# Shaping a nanobody against a bacterial HPF/RaiA protein

A proline, the second of an adjacent pair in a loop, marks the site on this bacterial HPF/RaiA family ribosome-associated protein. Around it lie a helix and strands bearing both charged residues and methionines.

Target sequence: MKVQINTDNHVQHDESLTRHVESAVASALDRFGDQVTRVEVHVRDKNGGKTGGNDKHCMMEARLEGLPPMTASEDADSVASAVSGAARKLQRVLDHALGRLTH

Starting nanobody sequence: EVQLVESGGGLVQPGGSLRLSCAASGFISEKSQLSWVRQAPGKGLEWVATILVEFGKIDYVDSVKGRFTISRDNAKKSLYLQMNSLRAEDTAVYYCAKRDFDTPYFESRGQGTLVTVSS

All structures and binding outcomes here were predicted by computer rather than measured. Residues are numbered sequentially along each chain, not by an antibody scheme. Each design was built on the best one so far, called the template, and compared with it.

## Design 1: T103F

In the binder's CDR3, T103 only grazed the target's V93. According to the prediction, T103F made the binder no better or worse at holding the target. The larger ring made equally marginal contact, and threonine was kept.

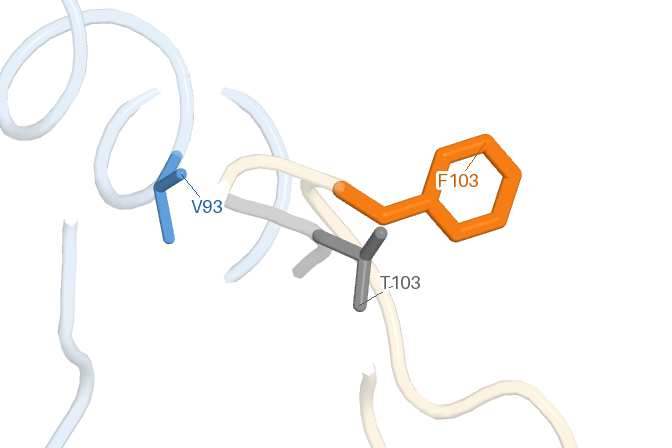
T103F near target V93, with the old side chain gray, the new one orange and the target's residues blue. Each close-up shows one of several predicted models, with close polar atoms joined by dashes; the text follows the consensus of the predictions, so the two can differ.

## Design 2: K57E + R99L + D102N

K57 in CDR2 formed salt bridges with target E40 and E61. In CDR3, R99 touched target M70 and T71, while D102 lay along target T71 to S73 and paired with K89. K57E + R99L + D102N was expected to lower affinity sharply. No reliable binding arrangement emerged. Placing an acid beside acids may have contributed, but the effects could not be separated.

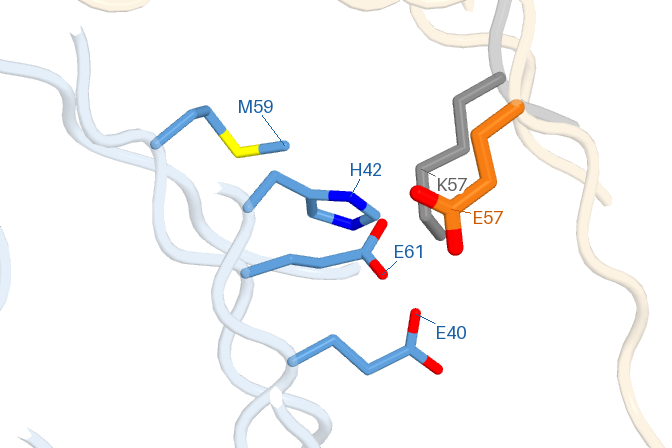
K57E beside target E40, H42, M59 and E61.

## Design 3: L52I

L52 in CDR2 rested against the target's strand residues M59 and T71. The model indicated that if L52I were made, binding would probably be greatly improved. Isoleucine kept those contacts and reached target E61, while binder T50 and R99 gained contacts with target P69. Branching nearer the backbone may have fitted the sheet better. This design became the template.

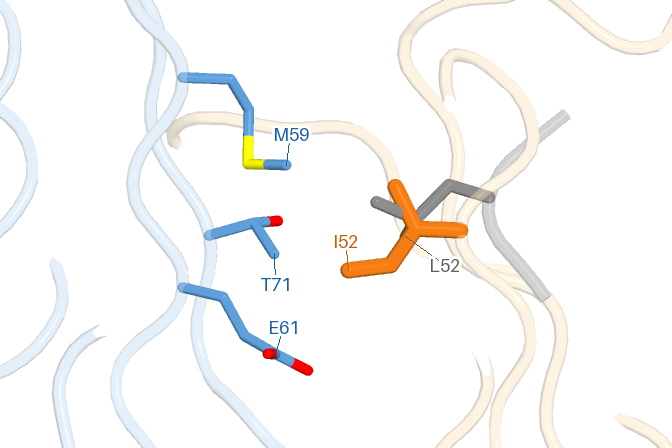
L52I with target M59, E61 and T71.

## Design 4: R99W

Binder R99 now hydrogen-bonded to the backbone of target P69 and leaned on M70. Against the template, R99W was predicted to bind far more weakly. The binder could not be placed with confidence, perhaps because a rigid indole could not follow arginine's slender path to the backbone.

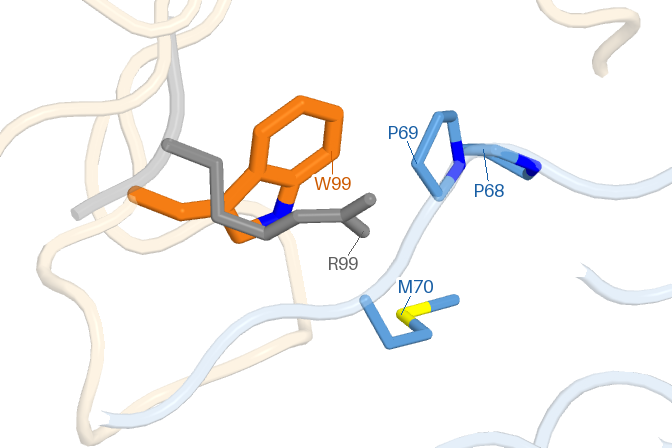
R99W near target P68, P69 and M70.

## Design 5: D59R + R99Y + F106N

D59 in CDR2 paired with target R38 and R63 but also sat near the acidic E40 and E61. In CDR3, R99 held target P69 and M70, and F106 touched P68. With D59R + R99Y + F106N, predicted binding weakened. Binder R59 bridged to the target's acids but approached its positive R63, while Y99 made only glancing contact and N106 nothing lasting. The losses along the target loop may have outweighed the new salt bridges.

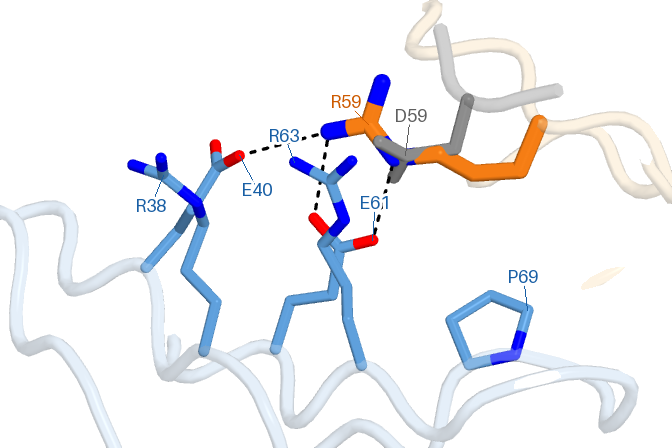
D59R among target R38, E40, E61, R63 and P69.

## Design 6: R99S

Binder R99, in contact with target P69 and M70, was replaced by serine. According to the prediction, R99S made the binder worse at holding the target. Serine found no stable partner, probably because it was too short to span the gap.

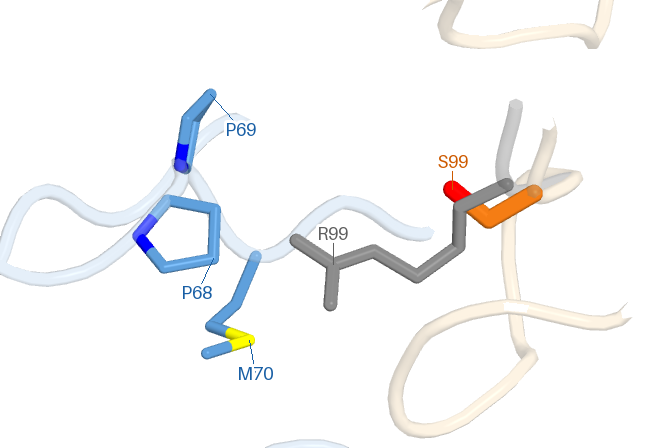
R99S near target P68, P69 and M70.

## Design 7: T50W

T50 in CDR2 sat against target P69. T50W was expected to lower affinity. Tryptophan touched target P69 and R63, but binder Q33 lost its hydrogen bonds and binder W47 lost contact with R63. The bulky ring seemed to crowd its own neighbors.

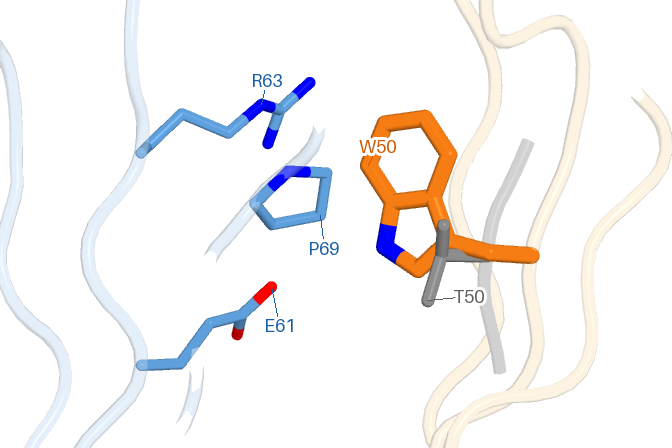
T50W with target E61, R63 and P69.

## Design 8: F101L

F101 in CDR3 lay across target M59, T71 and S73. Had F101L been made, modelled binding would probably have been severely compromised. Leucine only skimmed target T71 to S73, and binder T50, I52 and Y60 lost contacts too. A flat ring likely covered these strands better.

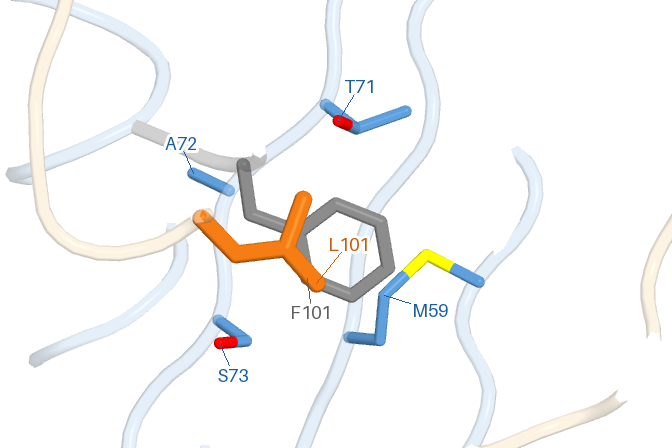
F101L over target M59, T71, A72 and S73.

## Design 9: Q33Y

Q33 in CDR1 hydrogen-bonded to target T71 and the backbone of P69. Compared with the template, Q33Y was computed to be much weaker. There was no trustworthy complex to inspect, though tyrosine may simply have been too large for the space.

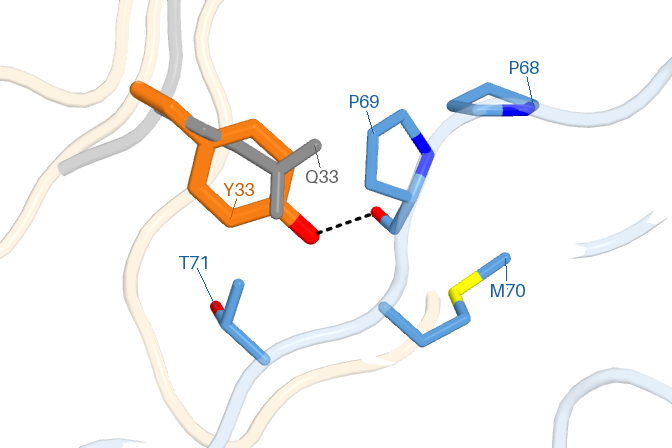
Q33Y near target P68, P69, M70 and T71.

## Design 10: Y105L

Y105 in CDR3 brushed the target's H96 and R100. With Y105L, predicted binding weakened. Leucine made no persistent contact, but losing so light a touch does not fully explain the result.

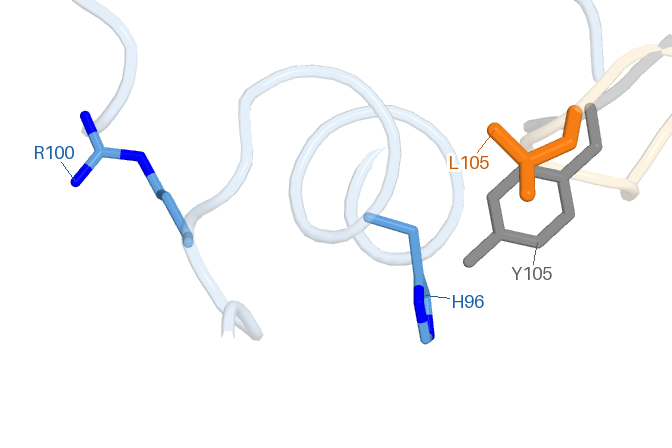
Y105L near target H96 and R100.

## Design 11: F101Y

Binder F101, covering target M59, T71 and S73, was given a hydroxyl group. According to the prediction, F101Y made the binder better at holding the target. Tyrosine retained those partners and added target A72, although binder Q33, W47 and I52 gave up some contact. Broader coverage of the strand may explain the gain. F101Y joined L52I in the template.

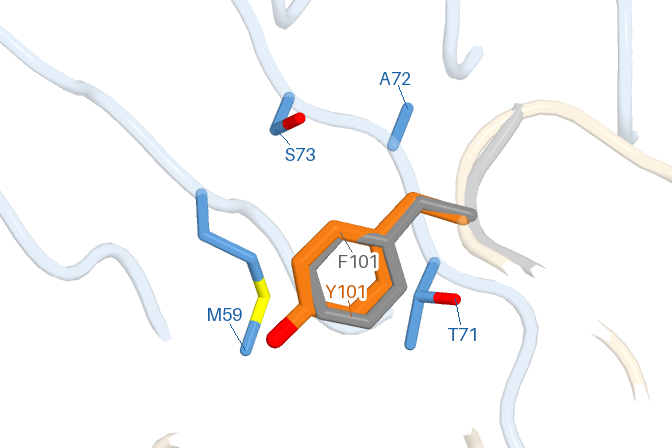
F101Y over target M59, T71, A72 and S73.

## Design 12: Y105P

In this template, binder Y105 rested on target H96 and hydrogen-bonded to it. Y105P was expected to lower affinity greatly. Proline touched target M70 instead, and binder R99 lost its contact there. Besides removing the link to H96, proline probably distorted CDR3 by restricting its backbone.

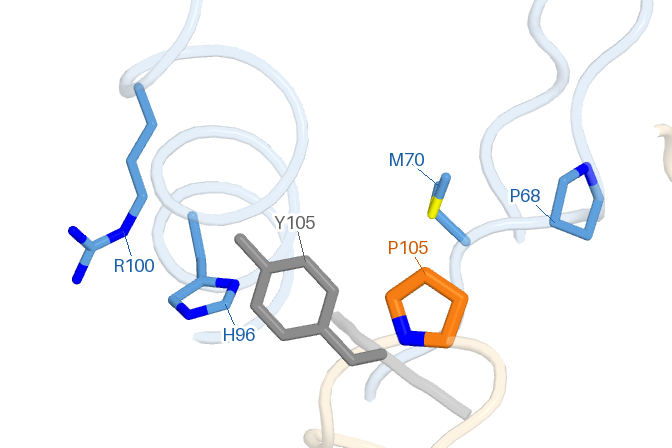
Y105P with target P68, M70, H96 and R100.

## Design 13: K57R

Binder K57 formed salt bridges with target E40 and E61. Had K57R been made, predicted binding would probably have been unaffected. Arginine kept the bridges and also touched target H42, suggesting that positive charge mattered more than the group carrying it. The template retained lysine.

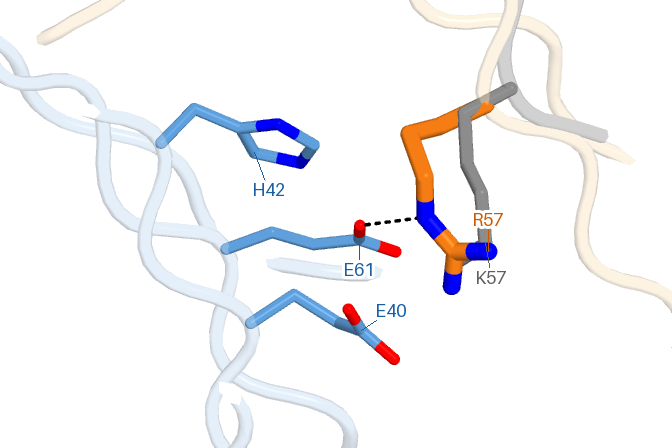
K57R beside target E40, H42 and E61.

## Design 14: R99L

Binder R99 now lay against target P68 and M70 while bonding to the P69 backbone. Relative to the template, R99L was predicted to be far weaker. Leucine scarcely reached target P69 and M70. It lacks arginine's length and hydrogen-bond donors, which likely accounted for the loss.

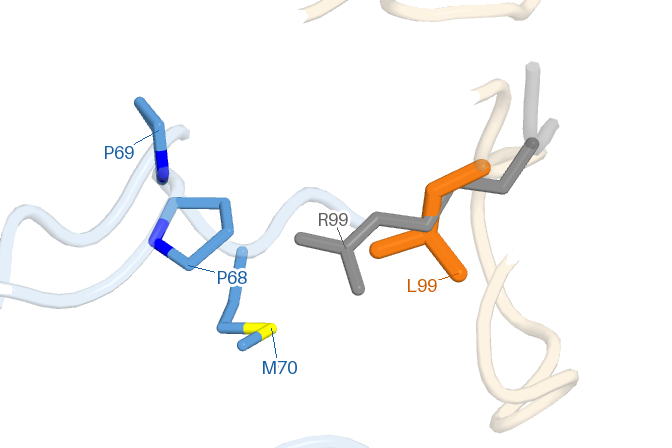
R99L near target P68, P69 and M70.

## Design 15: Q33L + F55I + Y101H

Binder Q33 bonded to the backbone of target P69, F55 in CDR2 touched target H42 and M59, and Y101 in CDR3 covered target M59 and T71 to S73. With Q33L + F55I + Y101H, predicted binding improved. L33 settled against target T71, I55 kept phenylalanine's partners, and H101 kept tyrosine's while adding a hydrogen bond to T71. Binder Y60 and F106 lost contacts. A closer fit around T71 may have helped, but no single replacement could be credited. All three entered the template.

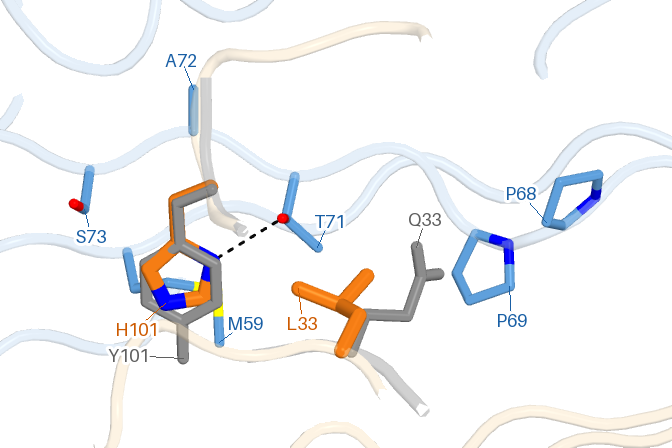
Y101H and Q33L with target M59, P68, P69 and T71 to S73.

## Design 16: I58T

I58 in CDR2 had no regular partner on the target. According to the prediction, I58T left the binder's hold about the same. Threonine also stayed out of the interface, the likely reason for the indifference, and was not carried forward.

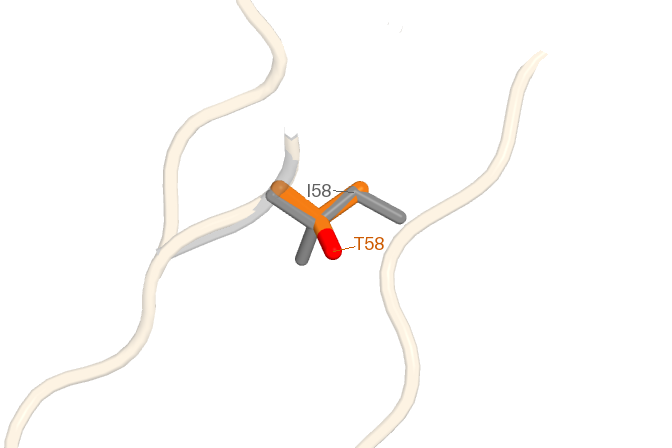
I58T, with no target residue close enough to be drawn.

## Design 17: D59P + R99G + D102T

Binder D59 paired with target R63, and binder R99 held target P68 to M70. Binder D102 bonded to the backbone of target T71 and S73 and formed a salt bridge with K89. D59P + R99G + D102T was expected to lower affinity steeply. P59 touched target P69, but G99 and T102 had no lasting contacts. Releasing CDR3 from the target was a plausible cause, though each replacement's share was unknown.

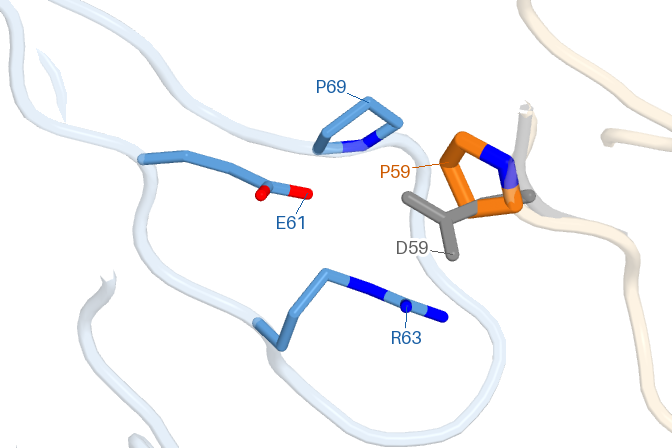
D59P near target E61, R63 and P69.

## Design 18: I52F + D59K + R99L

Binder I52 fitted against target E61 and P69, while binder D59 and R99 engaged target R63 and P68 to M70, respectively. The model suggested that if I52F + D59K + R99L were made, binding would probably be badly compromised. It gave no dependable arrangement. Added bulk, repulsion from target R63 and the missing arginine could each have contributed.

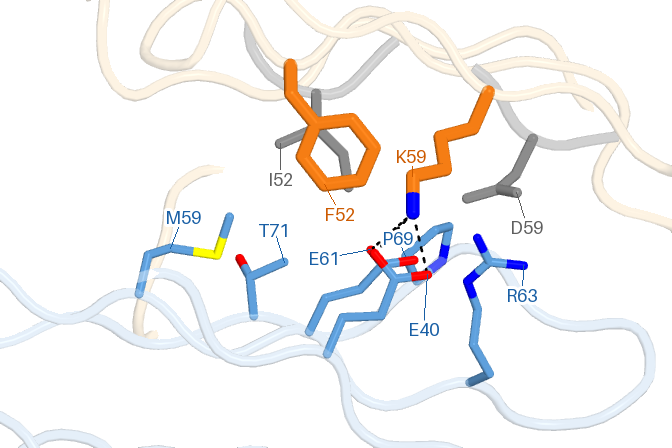
I52F and D59K among target E40, M59, E61, R63, P69 and T71.

## Design 19: R99L

Binder R99, still holding target P68 to M70, was replaced alone in the updated template. Set against that template, R99L was predicted to be weaker. Leucine made no sustained contact, again suggesting that a shorter, nonpolar side chain could not do arginine's job.

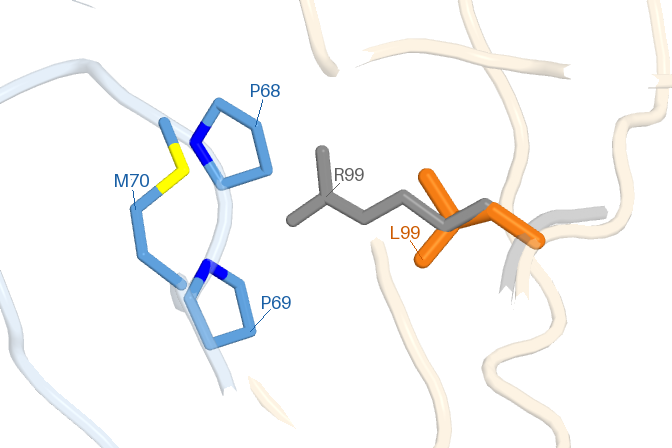
R99L beside target P68, P69 and M70.

## The resulting nanobody

The best was design 15, carrying Q33L + L52I + F55I + F101H relative to the start. It was predicted to bind far better than the starting nanobody, with a confidently modelled interface.

Final sequence: EVQLVESGGGLVQPGGSLRLSCAASGFISEKSLLSWVRQAPGKGLEWVATIIVEIGKIDYVDSVKGRFTISRDNAKKSLYLQMNSLRAEDTAVYYCAKRDHDTPYFESRGQGTLVTVSS

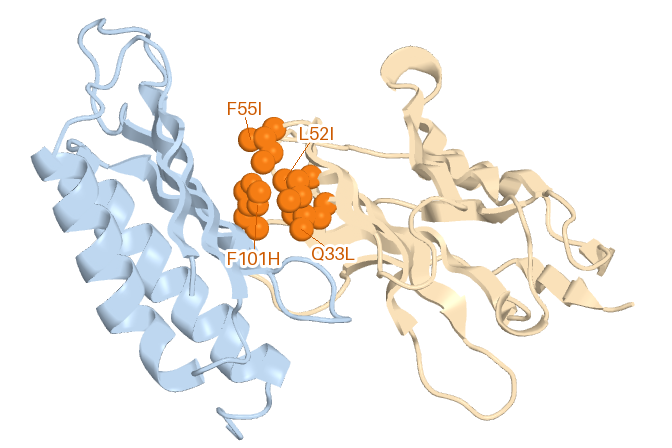
The final complex, with the target pale blue, the binder pale orange and side chains that differ from the start as orange spheres.

## What this target wants from a binder

The predictions favored a CDR3 that followed the target from P68 to S73. Binder position 99 called for arginine, long enough to lie on M70 and bond to the backbone. Position 101 preferred a ring: tyrosine beat phenylalanine, and histidine served in the best combination. Binder D102 linked the strand to target K89, although it was never replaced alone. Binder P104 covered the target helix, and tyrosine at 105 outperformed leucine and proline.

In CDR2, the predictions favored isoleucine at 52, the clearest single gain, and lysine or arginine at 57 facing target E40 and E61. The binder's acidic E54 and D59 complemented target R44 and R63, while its T50 and framework W47 lay against the proline loop. The target's M59 accommodated either phenylalanine or isoleucine at binder position 55.

The changes to avoid were large aromatics at binder positions 33 and 50, leucine at 101 or 105, proline at 105, and every tested replacement of R99. Replacements at 58 and 103, which had little or no contact with the target, brought no predicted benefit.